# Mutating an antibody Fv against a bacterial microcystin-dependent protein

This site posed a problem of mixed chemistry: small polar side chains and exposed backbone lay among hydrophobic patches, across both helix and loop. A binder had to cover the nonpolar surface while still supplying hydrogen-bond partners. The target was a bacterial microcystin-dependent protein, and the binder an antibody Fv. All structures and binding effects here were computed, and none was measured.

Target sequence: MEPFIGEIRILGFNWAPVGWALCNGNLMPIMQNQALFSLLGTSFGGDGQSTFALPDLQGRAPRGQGHGSGLGFVSFGEKAGRETHTLLASEMPMHNHASAVEATPDAGNQDTPVEGDHLASGRVNFDDSVRNYFRGTPSSTARLNSGQTSNAGGSQPFSTMNPYLALNFSIALQGIYPSRS

Starting Fv: VH: DVQLQESGPSLVKPSQTLSLTCSVTGDSITLDFWSWIRKFPGNRLEYMGYVFSERNIFYNPSLKSRISITRDTSKNQYYLDLNSVTTEDTATYYCANFLLDYWGQGTLVTVSA VL: DIVLTQSPATLSVTPGNSVSLSCRASQSIGDKLHWYQQKSHESPRLLIKFAKILQSGIPSRFSGSGSGTDFTLSINSVETEDFGMYFCQQSYDEPWTFGGGTKLEIK

Backbone model:
Amino acid sequence: MEPFIGEIRILGFNWAPVGWALCNGNLMPIMQNQALFSLLGTSFGGDGQSTFALPDLQGRAPRGQGHGSGLGFVSFGEKAGRETHTLLASEMPMHNHASAVEATPDAGNQDTPVEGDHLASGRVNFDDSVRNYFRGTPSSTARLNSGQTSNAGGSQPFSTMNPYLALNFSIALQGIYPSRS
Amino acid sequence: DVQLQESGPSLVKPSQTLSLTCSVTGDSITLDFWSWIRKFPGNRLEYMGYVFSERNIFYNPSLKSRISITRDTSKNQYYLDLNSVTTEDTATYYCANFLLDYWGQGTLVTVSA
Amino acid sequence: DIVLTQSPATLSVTPGNSVSLSCRASQSIGDKLHWYQQKSHESPRLLIKFAKILQSGIPSRFSGSGSGTDFTLSINSVETEDFGMYFCQQSYDEPWTFGGGTKLEIK
Repeated sequence: MEPFIGEIRILGFNWAPVGWALCNGNLMPIMQNQALFSLLGTSFGGDGQSTFALPDLQGRAPRGQGHGSGLGFVSFGEKAGRETHTLLASEMPMHNHASAVEATPDAGNQDTPVEGDHLASGRVNFDDSVRNYFRGTPSSTARLNSGQTSNAGGSQPFSTMNPYLALNFSIALQGIYPSRS
Repeated sequence: DVQLQESGPSLVKPSQTLSLTCSVTGDSITLDFWSWIRKFPGNRLEYMGYVFSERNIFYNPSLKSRISITRDTSKNQYYLDLNSVTTEDTATYYCANFLLDYWGQGTLVTVSA
Repeated sequence: DIVLTQSPATLSVTPGNSVSLSCRASQSIGDKLHWYQQKSHESPRLLIKFAKILQSGIPSRFSGSGSGTDFTLSINSVETEDFGMYFCQQSYDEPWTFGGGTKLEIK
């Protein structure tokens, strides 16, 4: 069947047949492609004086133009989307990390800290307890010097691409001029 | 650049066939579409049709049973035949390219007894 | 067929002044509207294609605007060589059609 001028086909080989061109965004001369220009205009680029551009489907998936119910408007010839994304802080789910300082009811047996020690019950003399803990609602609090948790995440870009298979998209330069009526 | 020139009789009798030739220079007629347009007295323009190939021809429905547009690639010419003319077919006839940005000079054809 | 209605039918202007010519389509035709000038005993000359694109070789005092159904050809500072007929033409649907024309004449 002879194609419509401007028809796009998906082909299983990597070259455009005679009368077709790859959809690779190339500029085409208007003089030798008058009918195609009358259909495309400069929707995909070009100066409209001596040249116009073909659609560029290299690395792109086609999408229906217009305004589907419950969807955004897509204008003819629009290019959008991206291959990768880097998350912003505002795009992360709200979350937190648990942190705890362990203590023991055992009597303290050291007078200076060493890595791995626990807070313990305070002692003076042989058996006397020291009241180092407050139970109840205090009238005021102050923060001791504190560390920070380790950093997490690397802010690396990640792919937004679904699995894909690349084929040839070609547009007909020759054929039947499509009629609206 | 592309140049178009109409040729043919300036007077045709009613019921006869009006036949015009368009000679194209500066480009091959085999690569694109070519048009006929006419302008009536009173400044009314009518697009008559175009030709590319035997399977790729358009005729204005108002003329469909009377009009034929053909081409001869060896002469780089295309043709208009309008059958069964009446005085209402008196007009200046133009050939033009598909985009209508190159026009011939036009030829006045009078249909009169 | 798509009808193109041009107004006014005649426009008288003194050279140096600016004018606007109107073309209204009977249905939406997007940007598929073109403007032509025709002087006495000459062929039409394309001025503006696709409503807004100035044809190569046409003076920049000519400009086009509009889309859908309402289109305007503007001539800034009319020169004596601009007098003649002006036609709009649609290429949206076959048969392609022309407007009835506006005659631009010296006042």

Residues are numbered sequentially along each chain, not by an antibody scheme. Each variant was compared with the baseline, the best design up to that point.

## Heavy Asp32Asn and Phe98Thr, light Ile53Ser and Tyr92Thr

Once asparagine and threonine stood in place of heavy Asp32 and Phe98, and serine and threonine in place of light Ile53 and Tyr92, the Fv became a far weaker predicted binder. No reliable pose emerged. Heavy Phe98, in CDR-H3, had lain against target Gln34, Ala35, Ser38 and Tyr177, and light Ile53 and Tyr92 against target Gly48 and Arg180. Shrinking all three probably removed too much packing.

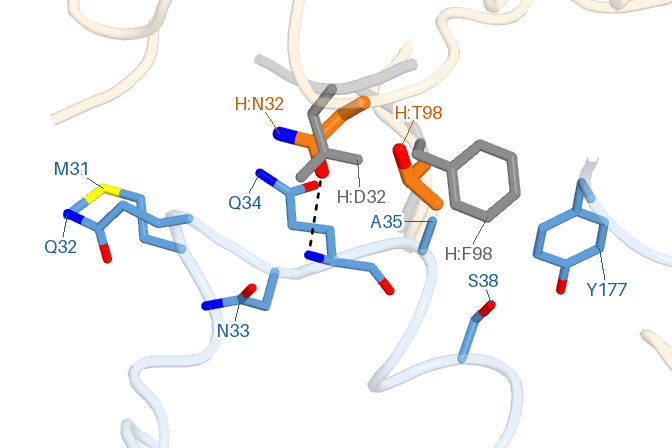
Heavy Asp32Asn and Phe98Thr near target Gln34, Ala35, Ser38 and Tyr177, with old side chains gray, new ones orange and target residues blue. Here and below, any dashes link polar atoms that lie close in one sampled model; a bond that most other predictions lack is treated as absent in the text.

## Light Gln55Glu

When glutamate was introduced in place of light Gln55, predicted binding held steady. Either side chain only grazed target Gln49 from CDR-L2. Heavy Leu99 and light Lys49 gained hydrogen bonds without evident benefit, and the baseline stayed.

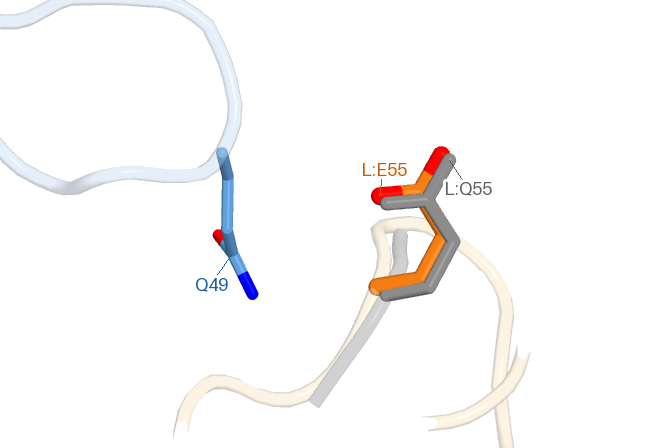
Light Gln55Glu beside target Gln49.

## Heavy Asp27Glu, Phe33Arg and Phe98Met, light Glu94His

Glutamate, arginine and methionine in place of heavy Asp27, Phe33 and Phe98, with histidine in place of light Glu94, likely disfavored complex formation strongly. The complex could not be modelled with confidence. Two rings left the interface, and a charge arrived where heavy Phe33 had covered target Ile5, Ala35 and Tyr177. Either change could have been costly.

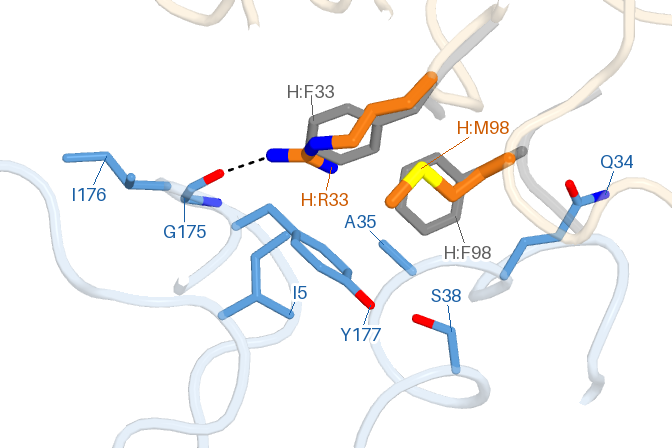
Heavy Phe33Arg and Phe98Met near target Ile5, Gln34, Ala35 and Tyr177.

## Heavy Asp27Asn, Asn56Tyr and Phe98Trp, light Phe50Leu

With asparagine, tyrosine and tryptophan in place of heavy Asp27, Asn56 and Phe98, and leucine in place of light Phe50, predicted binding was much weaker. The pose was uncertain. Tryptophan may have crowded the space at heavy 98, but the variant also replaced heavy Asn56, which had bonded to the target Gly175 backbone, and the light-chain ring against target Phe37 and Ser38.

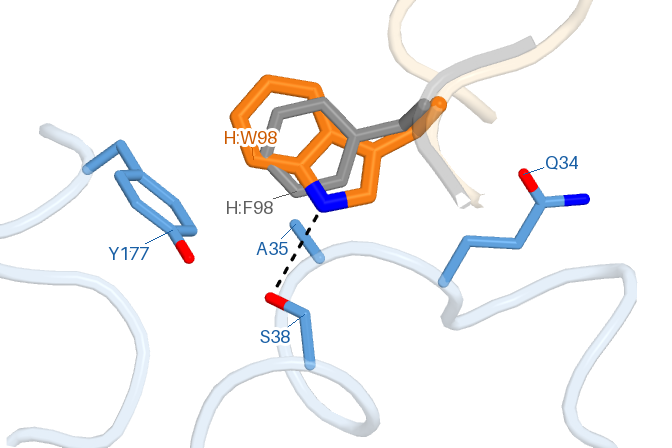
Heavy Phe98Trp among target Gln34, Ala35, Ser38 and Tyr177.

## Heavy Leu31Ile, Ser53Asn and Phe58Tyr, light Gln55Asn

Isoleucine, asparagine and tyrosine in place of heavy Leu31, Ser53 and Phe58, with asparagine in place of light Gln55, appeared beneficial to predicted binding. In CDR-H1, heavy Ile31 packed against target Gln32, which leucine had only brushed. Heavy Leu99 also gained a backbone hydrogen bond to target Gln34. Heavy 53 and 58 remained without steady contact, and light 55 stayed marginal. The branched isoleucine may have fitted better, but it was not tested alone. All four mutations entered the baseline.

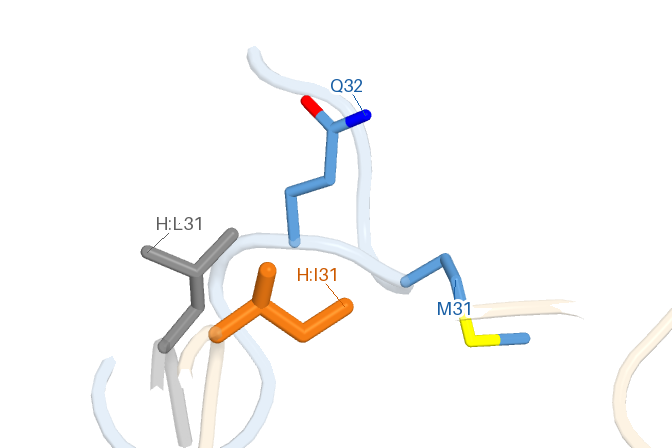
Heavy Leu31Ile beside target Met31 and Gln32.

## Heavy Phe33Glu

With glutamate in place of heavy Phe33, the modelled interface was likely far worse than the baseline's. No dependable pose remained. The ring had rested on target Ile5 and Ala35, nonpolar side chains that could not repay the cost of stripping water from a carboxylate.

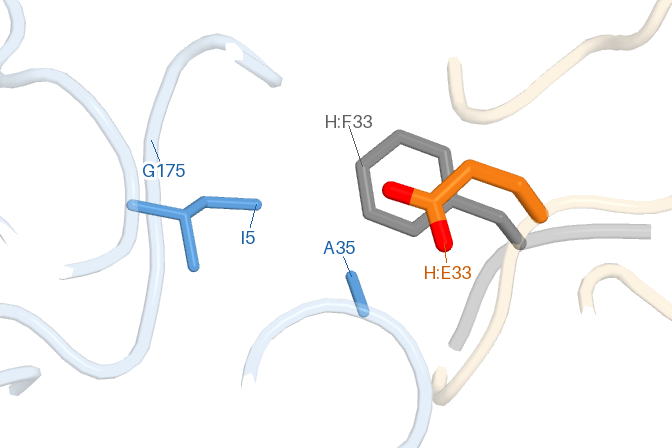
Heavy Phe33Glu near target Ile5, Ala35 and Gly175.

## Light Glu94Thr

Once threonine stood in place of light Glu94, the Fv was predicted to bind neither more tightly nor more weakly. This CDR-L3 position kept its hydrogen bond to target Ser179, suggesting that a hydroxyl served as well as a charge. Glutamate stayed in the baseline.

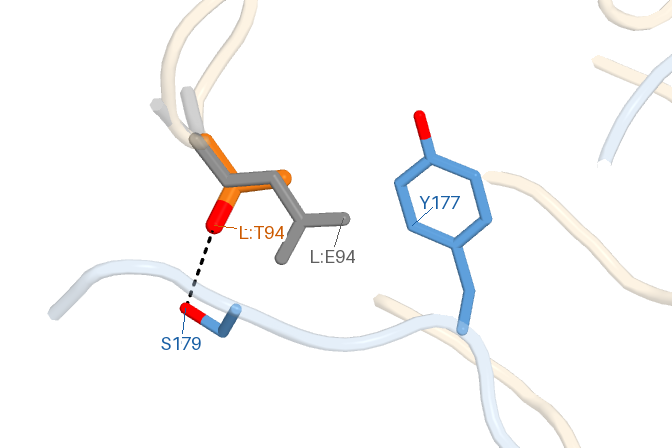
Light Glu94Thr near target Tyr177 and Ser179.

## Heavy Tyr50Leu

When leucine was introduced in place of heavy Tyr50, predicted binding declined. The tyrosine, in CDR-H2, had made only glancing contact with target Tyr177, and leucine made no steady contact. So small a change hardly explained the result, though the ring may have supported neighboring binder residues.

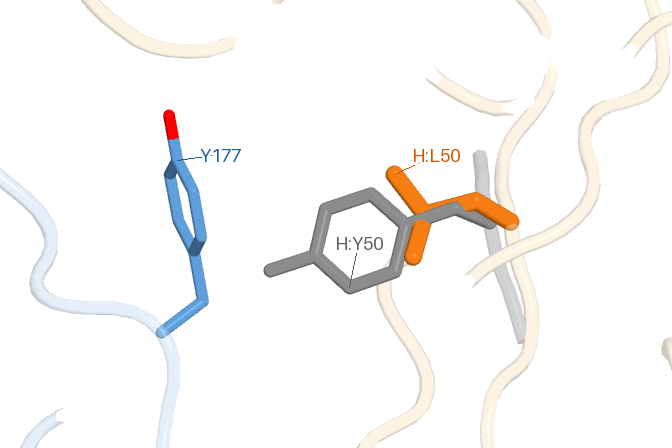
Heavy Tyr50Leu near target Tyr177.

## Heavy Tyr50Trp, Arg55Asn and Phe98Tyr, light Lys49Phe

Tryptophan, asparagine and tyrosine in place of heavy Tyr50, Arg55 and Phe98, with phenylalanine in place of light Lys49, likely disfavored complex formation strongly. The Fv could not be placed reliably. The new side chains could reproduce neither the heavy Arg55 salt bridge to target Glu2 nor the light Lys49 hydrogen bond to the target Gly48 backbone. The enlarged rings may have added crowding.

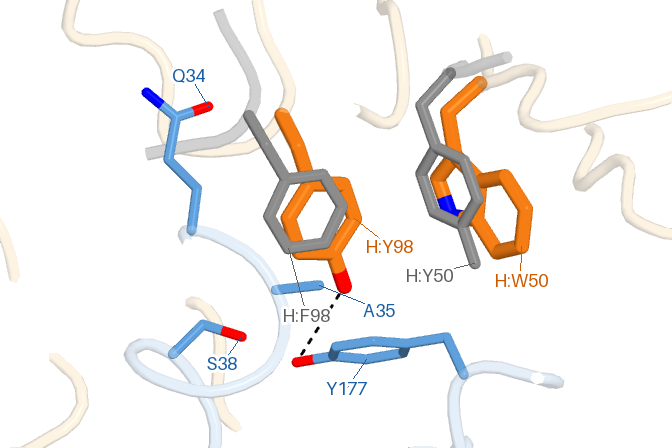
Heavy Phe98Tyr and Tyr50Trp near target Gln34, Ala35, Ser38 and Tyr177.

## Light Ser91Ile

Predicted binding with isoleucine in place of light Ser91 was about the same. Serine had no steady target contact, and isoleucine just reached target Ser38, apparently too lightly to matter. The mutation was not kept.

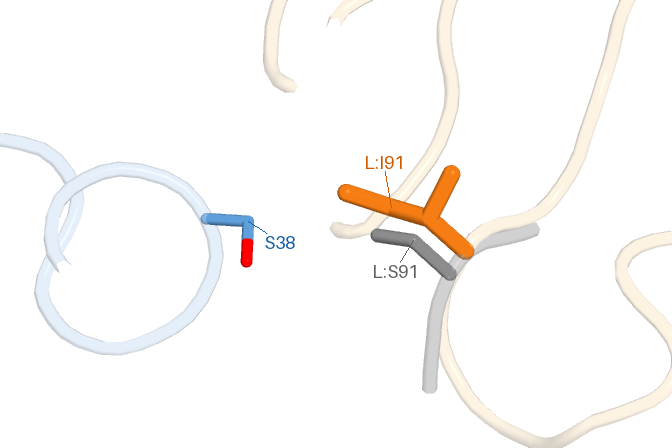
Light Ser91Ile near target Ser38.

## Light Lys32Arg

Arginine in place of light Lys32 appeared beneficial to predicted binding. From CDR-L1, lysine had merely skimmed target Ser38 and Leu39, whereas arginine hydrogen-bonded to the backbone of both. Its broad guanidinium group can donate to several carbonyls at once, which probably outweighed the nearby like charge of target Arg180. Heavy Asn56 also gained packing against target Ile176. This variant became the baseline.

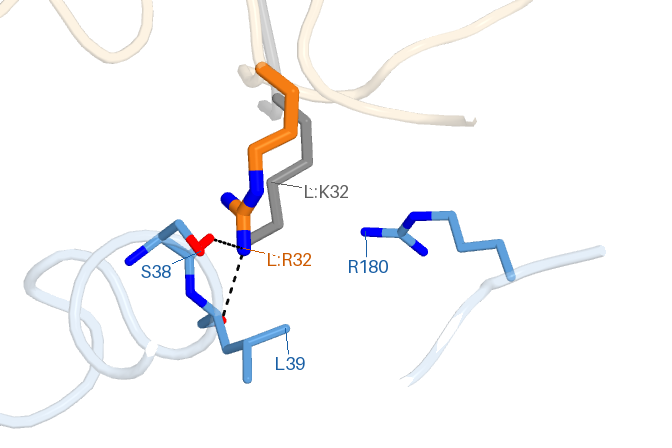
Light Lys32Arg near target Ser38, Leu39 and Arg180.

## Heavy Phe33Ile, light Phe50Trp, Ile53Val and Asp93Tyr

With isoleucine in place of heavy Phe33, and tryptophan, valine and tyrosine in place of light Phe50, Ile53 and Asp93, the modelled interface was likely far worse than the baseline's. Heavy Ile33 lost target Ile5 and Tyr177 and scarcely reached Ala35. Light Trp50 lost target Phe37, light Val53 lost target Gly48, and light Tyr93 traded a hydrogen bond to target Ser181 for packing on Arg180. These scattered losses apparently outweighed small gains elsewhere.

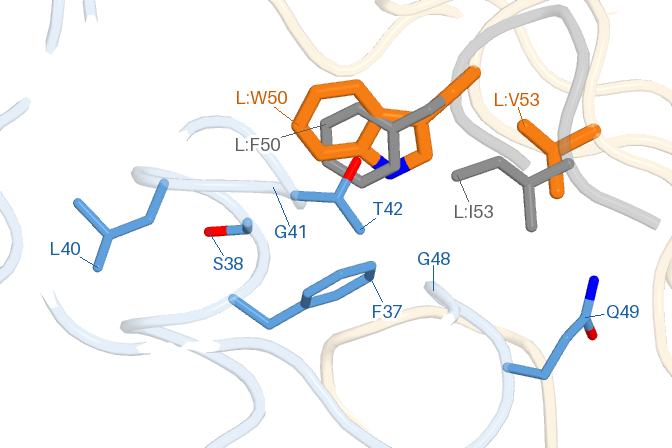
Light Phe50Trp and Ile53Val near target Phe37, Ser38, Gly41, Gly48 and Gln49.

## Heavy Phe33Pro, light Leu54Arg

Once proline stood in place of heavy Phe33 and arginine in place of light Leu54, the Fv became a tighter predicted binder. Proline kept only the contact with target Ala35, but heavy Phe52 took over packing against target Ile5. That compensation, absent with isoleucine, or a stiffer CDR-H1 may have helped. Light Arg54 kept leucine's backbone hydrogen bond to target Gln49. Neither mutation was isolated, and both joined the baseline.

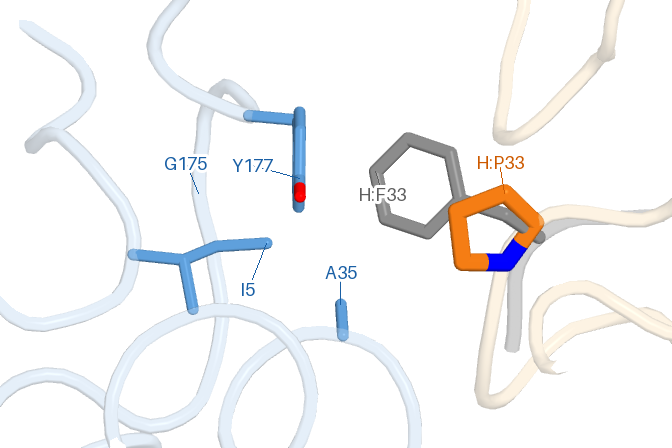
Heavy Phe33Pro near target Ile5, Ala35 and Tyr177.

## Heavy Phe98Tyr and Leu99Phe, light Lys49Glu and Tyr92Glu

When tyrosine and phenylalanine were introduced in place of heavy Phe98 and Leu99, and glutamate in place of both light Lys49 and Tyr92, predicted binding declined sharply. No trustworthy pose was found. Both CDR-H3 residues grew where they already met the target helix at Gln34 to Ser38. Glutamate also could not donate the hydrogen bonds that light Lys49 had made to the backbone of target Gly48 and Gln49.

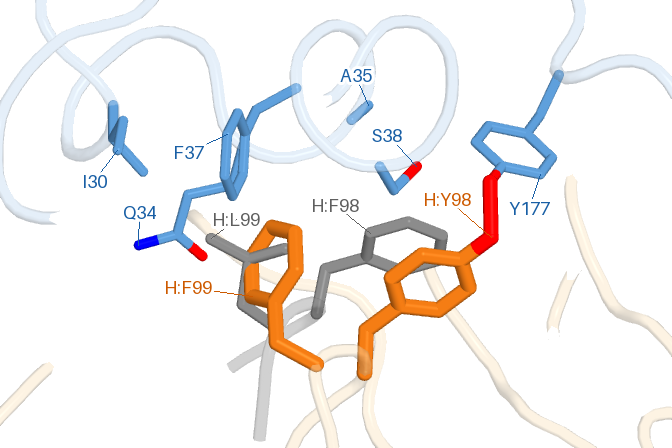
Heavy Phe98Tyr and Leu99Phe near target Gln34, Phe37, Ser38 and Tyr177.

## Heavy Asp27Ala

Alanine in place of heavy Asp27 likely left complex formation unaffected. Aspartate had only brushed target Met31 and Gln34, and alanine still brushed Met31, so the charge seemed dispensable. The baseline stayed.

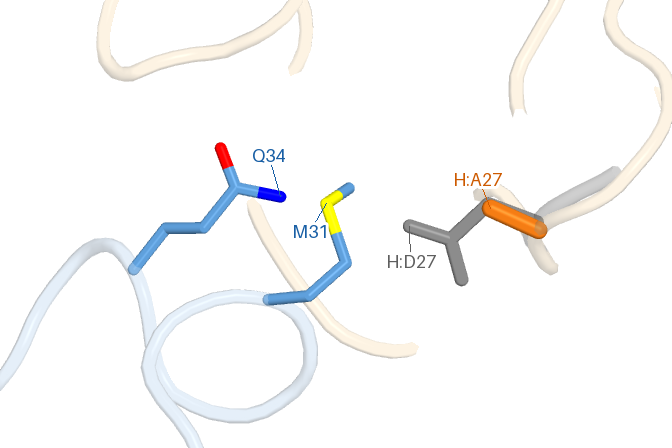
Heavy Asp27Ala near target Met31 and Gln34.

## Heavy Asn56Arg

Predicted binding with arginine in place of heavy Asn56 was essentially unchanged. Arginine kept the contacts with target Gly175 and Ile176 and formed a salt bridge to target Glu2. However, heavy Arg55 lost its own bridge to Glu2, and heavy Ile31 and Pro33 lost packing. The bridge had simply moved, and asparagine was retained.

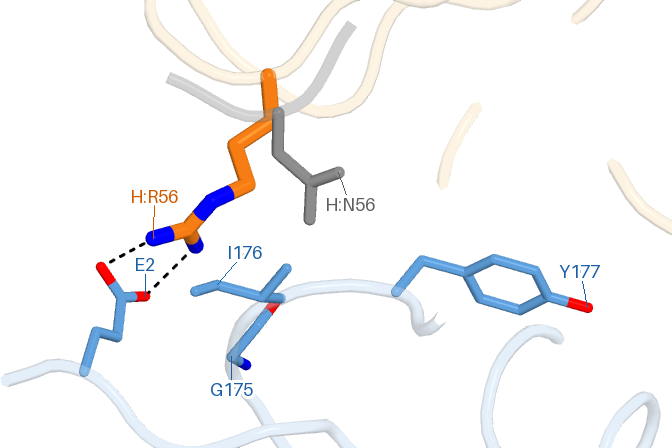
Heavy Asn56Arg near target Glu2, Gly175 and Ile176.

## Heavy Tyr50Leu and Asn56Ile, light Ile53Thr and Asn55Thr

Leucine and isoleucine in place of heavy Tyr50 and Asn56, with threonine in place of both light Ile53 and Asn55, appeared highly detrimental to predicted binding. The pose was unresolved. Heavy Leu50 had already been unfavorable alone, and isoleucine offered no side-chain donor for the target Gly175 backbone, which may have compounded the loss.

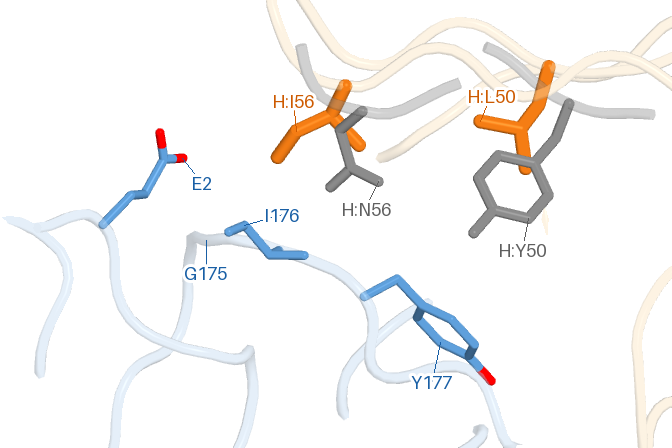
Heavy Asn56Ile and Tyr50Leu near target Glu2, Gly175, Ile176 and Tyr177.

## The final design and what the site favored

The best design carried heavy Ile31, Pro33, Asn53 and Tyr58 with light Arg32, Arg54 and Asn55. It had a confidently modelled interface and was predicted to bind far better than the starting Fv.

Final Fv: VH: DVQLQESGPSLVKPSQTLSLTCSVTGDSITIDPWSWIRKFPGNRLEYMGYVFNERNIYYNPSLKSRISITRDTSKNQYYLDLNSVTTEDTATYYCANFLLDYWGQGTLVTVSA VL: DIVLTQSPATLSVTPGNSVSLSCRASQSIGDRLHWYQQKSHESPRLLIKFAKIRNSGIPSRFSGSGSGTDFTLSINSVETEDFGMYFCQQSYDEPWTFGGGTKLEIK

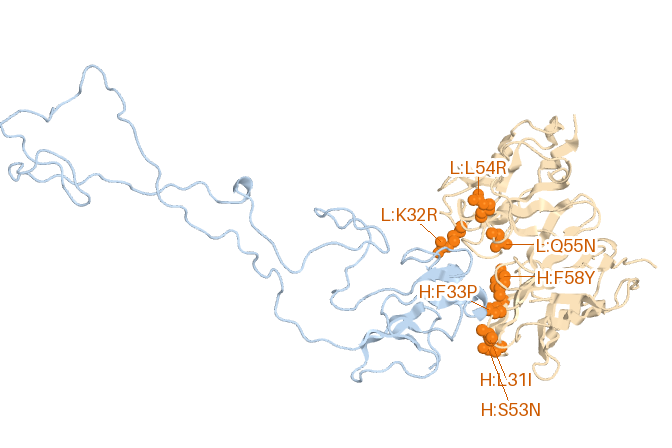
The final complex, with the target pale blue, the binder pale orange and side chains that differ from the start as orange spheres.

The predictions favored close packing on the target helix from Gln34 to Ser38, supplied by heavy Phe98 and Leu99 and light Phe50. Every variant that changed heavy Phe98 fared far worse, although each carried other mutations. Around this core, the favored design placed nonpolar side chains on target Ile5, Ala35 and Tyr177, through heavy Phe52, heavy Pro33 and light Trp96.

Exposed target backbone suited hydrogen-bond donors: light Arg32 at Ser38 and Leu39, the clearest single gain, light Lys49 at Gly48 and Gln49, and heavy Asn56 at Gly175. One arginine seemed enough for target Glu2, and either glutamate or threonine at light 94 served target Ser179.

The predictions argued against an acid at heavy 33, against leucine in place of heavy Tyr50, and against replacing several established contacts at once.